Mutating an antibody Fv against a DnaA C-terminal domain-containing protein

The surface covered by the antibody consisted of helices and adjoining loops, where charged side chains lay among small and aromatic ones. It belonged to the chromosomal replication initiator DnaA C-terminal domain-containing protein from Filimonas. All structures, and all outcomes judged from their interfaces, were computed rather than measured.

Target sequence: MANMLKRERGTFPANPDFEMWLVENKGNFALSSVAAVVCEALRVDIKHLRARDKPQWITDARQIYCYMARNLTNASYNEIAMRICRMHPSVISAERNIKDKIAIQDEIIVEKVNIVYSYFRRVEYANA

Starting design: VH: DVKLVESGGGLVKLGGSLKLSCAASGFTFDDYNLSWVRQTPEKRLELVAVIVPFINLAYYPDTVKGRFTISRDNAQNTLYLQMSSLKSEDTALYYCARFYPRPDEYDSYWGQGTTLTVSS VL: DVVMTQTPLSLPVSLGDQASISCRSSQSVSPNSPNTFLHWYLQKPGQSPKLLIYKISNRYSGVPDRFSGSGSGTDFTLKISRVEAEDLGVYFCSQDKQFVFTFGGGTKLEIK

Numbering runs sequentially along each chain. HC and LC mark the antibody's heavy and light chains, and residues without a prefix belong to the target. Each trial was compared with the working design, the best found up to that point.

1. The combination of HC Tyr59Asn, HC Asp104Asn and LC Asp96Glu was a step backward in predicted binding. LC Asp96 had formed a salt bridge with Arg43 and HC Asp104 had rested on Trp57, while HC Tyr59 had no stable partner. The variant could not be placed reliably, so the longer acid at LC 96 was only one possible cause.

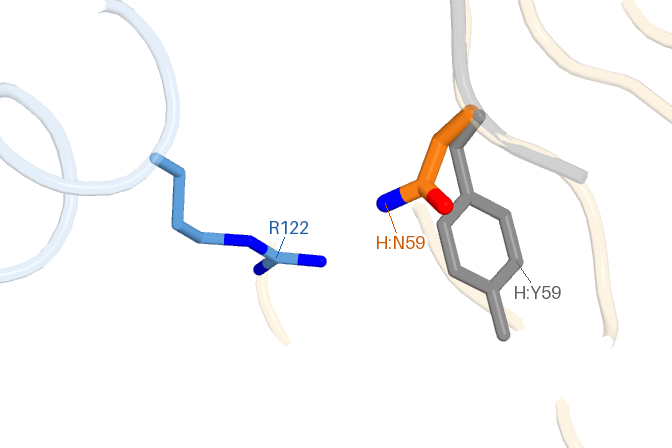
HC Tyr59Asn near target Arg122, with the variant laid onto the earlier pose (old side chain gray, new orange, target blue). The close-ups each come from a single predicted structure, whose polar contacts are dashed; the description keeps to bonds found in a majority of the models.

2. With HC Pro101Glu, HC Pro103Thr and LC Pro34Met, the variant was predicted to bind more weakly. All three prolines had contacted Arg43, with HC Pro103 also reaching Trp57 and LC Pro34 reaching Ile115. No dependable pose emerged, perhaps because removing prolines loosened the loops around the arginine.

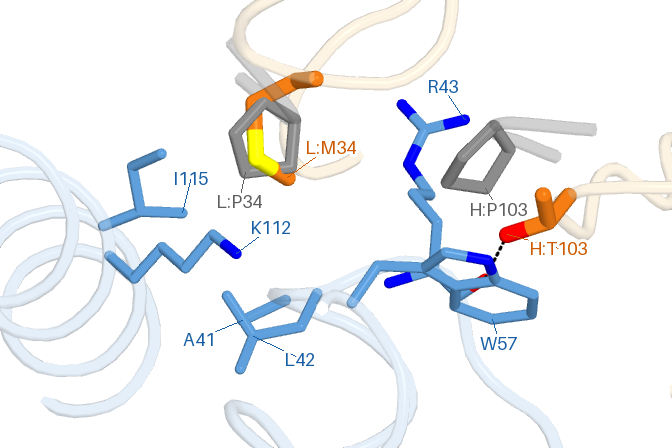
LC Pro34Met and HC Pro103Thr, with target residues including Arg43, Trp57 and Ile115.

3. Incorporating HC Tyr106Leu reduced predicted affinity and left the pose uncertain. The tyrosine had made no lasting contact with the target, so the contacts did not explain the loss. Its ring may have supported CDR-H3 from within.

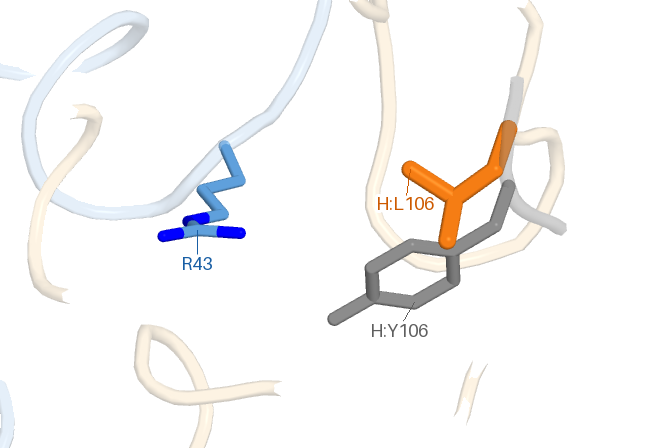
HC Tyr106Leu and target Arg43.

4. Together, HC Asp104Thr, LC Phe37Arg and LC Phe99Gly were a setback for modelled binding. The original residues had lain against Trp57, Arg43 and Tyr119, respectively, and the variant found no convincing pose. Two aromatic surfaces were lost and a positive charge was introduced beside Arg43, either of which could have been costly.

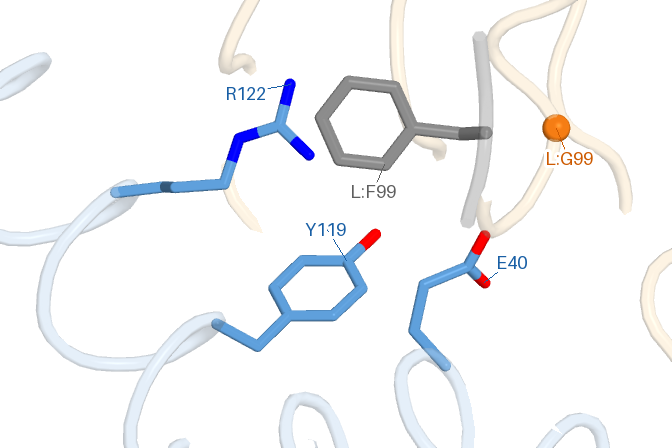
LC Phe99Gly, laid onto the earlier pose, with target Glu40, Tyr119 and Arg122.

5. The variant carrying HC Tyr100Trp, HC Asp104Val and LC Phe99Tyr was expected to bind less tightly. HC Tyr100 had hydrogen-bonded to Asp45, and tryptophan lacks its hydroxyl. The contacts with Trp57 and Tyr119 were also at stake, but the new pose was too uncertain to show what had survived.

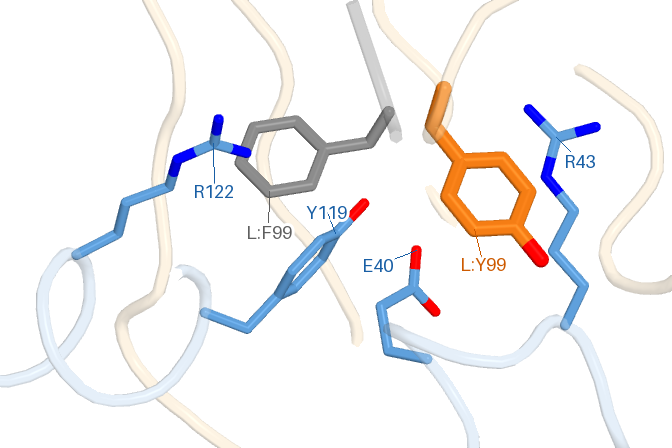
LC Phe99Tyr with target Glu40, Arg43, Tyr119 and Arg122.

6. Introducing HC Arg102Gly, LC Ser33Arg and LC Phe99Val lowered computed affinity. HC Arg102 had hydrogen-bonded to the backbone of Arg43 and touched Val44, LC Phe99 had met Tyr119, and LC Ser33 had no regular contact. Shrinking two contacting side chains plausibly weakened the interface, although no trustworthy pose was obtained.

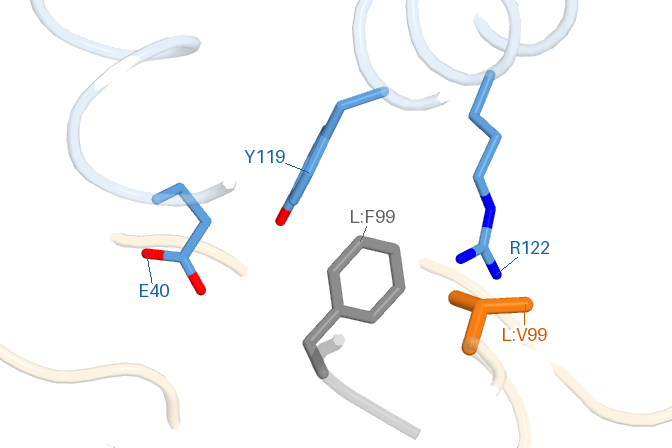
LC Phe99Val, laid onto the earlier pose, with target Glu40, Tyr119 and Arg122.

7. LC Asn35Ser, LC Phe37Pro and LC Phe99Tyr jointly fell short of the working design in predicted binding. LC Asn35 had made a backbone hydrogen bond to Arg43 and touched Ile115, while the phenylalanines had covered Arg43 and Tyr119. The pose was again unresolved. Proline may have distorted CDR-L1, and the starting design remained in place.

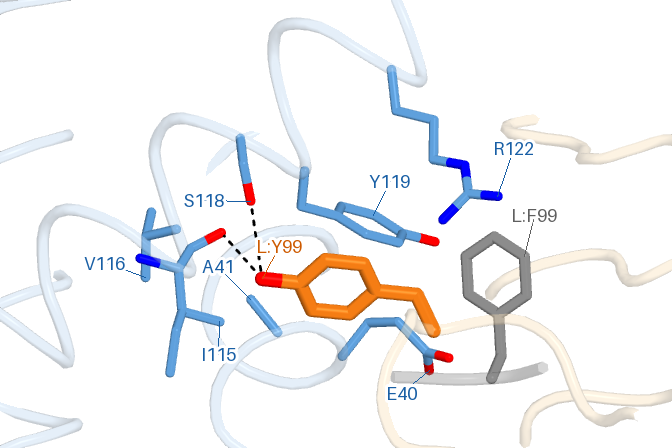
LC Phe99Tyr with target residues including Glu40, Ile115, Tyr119 and Arg122.

8. With LC Ser33Pro, LC Lys97Arg and LC Gln98Glu, the variant was predicted to bind about as well as the working design. LC Arg97 formed a salt bridge with Glu111, where the lysine had only grazed Arg43. LC Glu98 turned a hydrogen bond with Arg122 into a salt bridge, and LC Pro33 had no stable contact. However, the pose shifted and LC Asn35 lost its bond to Arg43, possibly offsetting the new charge pairs. The mutations were not retained.

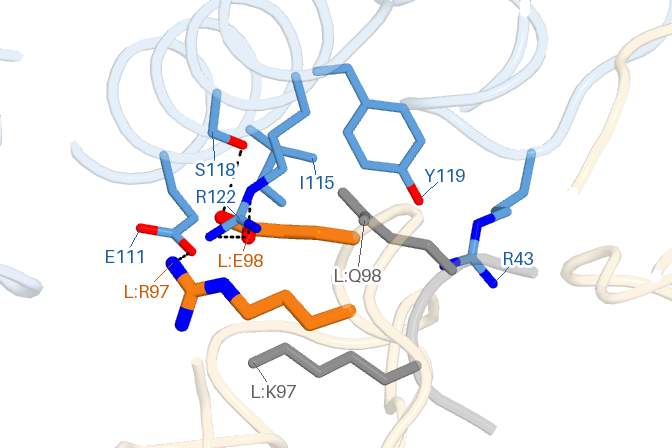
LC Gln98Glu and LC Lys97Arg, with target residues including Glu111, Ser118 and Arg122.

9. Incorporating LC Pro34Tyr left predicted affinity essentially unchanged. The proline had touched Ile115 and bonded through its backbone to Arg43, whereas the tyrosine lay against Ile108 in a shifted pose. LC Asn35 also lost its bond to Arg43, while new contacts formed with Arg122 and Ala126. The exchange appeared roughly even and was not carried forward.

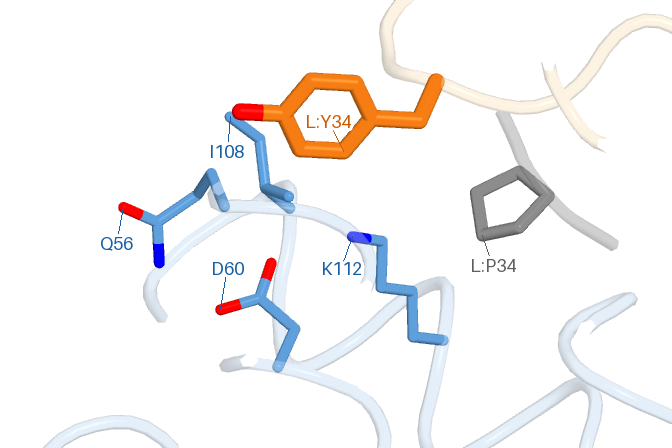
LC Pro34Tyr, with the old binder laid onto the new pose, and target Gln56, Asp60, Ile108 and Lys112.

10. In terms of predicted binding, HC Ile55Thr was a large improvement. The isoleucine had contacted Ala36 and Val123, whereas the threonine settled against target Ser33. HC Val52 now reached Ala36, HC Pro53 reached Glu40 and HC Tyr59 reached Arg122. A smaller, polar side chain probably suited this serine-bearing stretch of helix and let CDR-H2 sit closer. This variant became the working design.

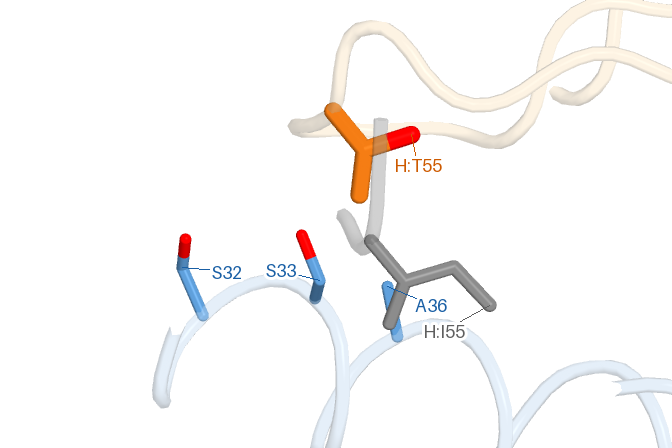
HC Ile55Thr, with the old binder laid onto the new pose, and target Ser32, Ser33 and Ala36.

11. The LC Lys97Thr variant was predicted to bind more weakly and was discarded. In the new working design, the lysine's backbone had hydrogen-bonded to Arg122, but the threonine merely brushed Tyr119. HC Arg102 also left Arg43 and exchanged its salt bridge with Glu40 for one with Asp45. Since arginine had been tolerated at LC 97 in trial 8, a short, β-branched residue may have fitted this loop less well than a long one.

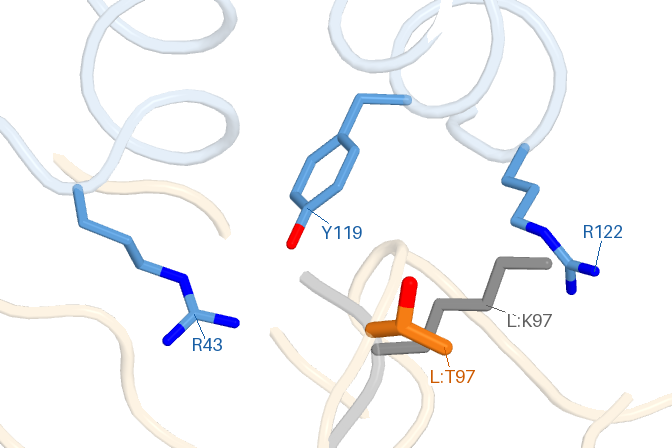
LC Lys97Thr with target Arg43, Tyr119 and Arg122.

12. Incorporating HC Arg102Lys, HC Pro103Ile and LC Phe99Tyr sharply reduced predicted affinity. The local contacts did not account for this: HC Lys102 kept the salt bridge with Glu40, HC Ile103 added a backbone bond to Arg43 and contact with Trp57, and LC Tyr99 extended from Glu40 to Arg43 and Tyr119. Elsewhere, HC Val52 lost Ala36, and LC Gln98 lost Ala41 and Ile115. Poorer packing on the helices may have outweighed the additions, and the mutations were dropped.

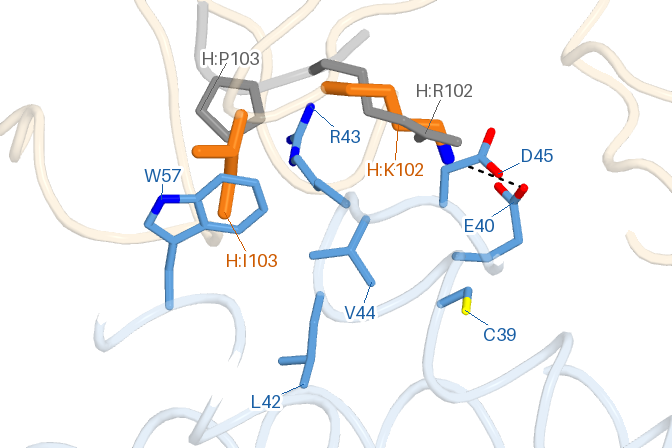
HC Arg102Lys and HC Pro103Ile, with target residues including Glu40, Arg43 and Trp57.

13. HC Val52Leu, LC Gln98Pro and LC Val100Ile together marked a large advance in modelled binding. HC Leu52 kept Ala36 and exchanged Tyr119 for Val37. LC Pro98 gave up the glutamine's hydrogen bond to Arg122, but lay against Ala41 and Arg43 and bonded through its backbone to Tyr119. LC Ile100 covered Tyr119 and Arg122, where valine had scarcely reached the arginine, and HC Thr55 gained a hydrogen bond to target Ser33. Better nonpolar packing seemingly outweighed the loss of HC Arg102's salt bridge with Glu40 and of two CDR-H3 residues' hold on Arg43. No mutation could be credited alone, and all three were kept.

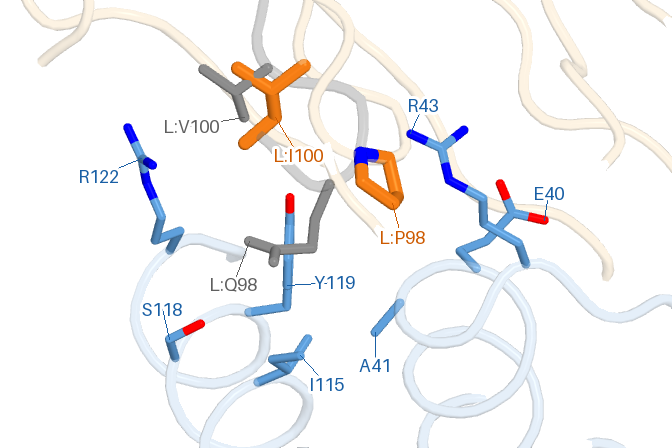
LC Gln98Pro and LC Val100Ile, with target residues including Ala41, Arg43, Tyr119 and Arg122.

14. With HC Asn33Ser, HC Phe54Asn and LC Ser30Pro, the variant was predicted to bind more tightly. HC Ser33 preserved the hydrogen bond to Glu40. HC Asn54 kept the backbone bond to Ser32 but shed the ring's packing on Ala35, Ala36 and Ile46, while LC 30 had no stable contact before or after. Although LC Pro98 lost its bond to Tyr119, HC Pro101 and HC Arg102 regained Arg43, and the latter again paired with Glu40. The smaller residues may have allowed CDR-H3 to reseat, and all three mutations were retained.

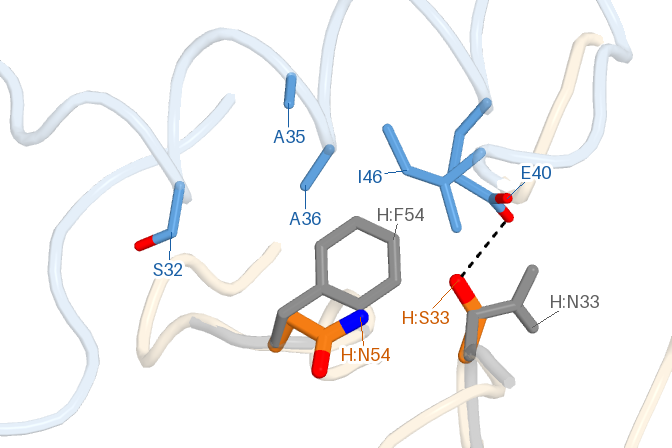
HC Phe54Asn and HC Asn33Ser, with target Ser32, Ala35, Ala36, Glu40 and Ile46.

The best design combined the mutations of trials 10, 13 and 14. It had a confidently modelled interface and was predicted to bind far better than the start.

Final design: VH: DVKLVESGGGLVKLGGSLKLSCAASGFTFDDYSLSWVRQTPEKRLELVAVILPNTNLAYYPDTVKGRFTISRDNAQNTLYLQMSSLKSEDTALYYCARFYPRPDEYDSYWGQGTTLTVSS VL: DVVMTQTPLSLPVSLGDQASISCRSSQSVPPNSPNTFLHWYLQKPGQSPKLLIYKISNRYSGVPDRFSGSGSGTDFTLKISRVEAEDLGVYFCSQDKPFIFTFGGGTKLEIK

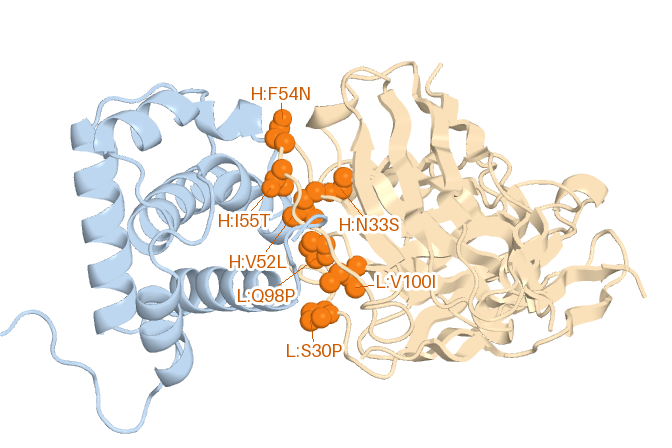
The whole final complex, with the target pale blue, the binder pale orange and side chains differing from the start as orange spheres.

The predictions favored a binder that enclosed Arg43 with an acid at LC 96, an aromatic ring at LC 37 and prolines at HC 101, HC 103 and LC 34. The acidic Glu40 and Asp45 were matched by arginine at HC 102 and hydroxyls at HC 33 and HC 100. The clearest single preference was for a small, polar threonine at HC 55, facing target Ser33. Nonpolar side chains suited the helical surfaces, with leucine at HC 52 on Ala36 and Val37, and proline, phenylalanine and isoleucine at LC 98 to 100 around Tyr119.

The predictions argued against leucine at HC 106 and threonine at LC 97. Every variant that altered HC Arg102, HC Pro103, HC Asp104, LC Phe37 or LC Phe99 also fared worse, although none of these changes was tested alone. Additional salt bridges or contacts did not in themselves raise predicted affinity.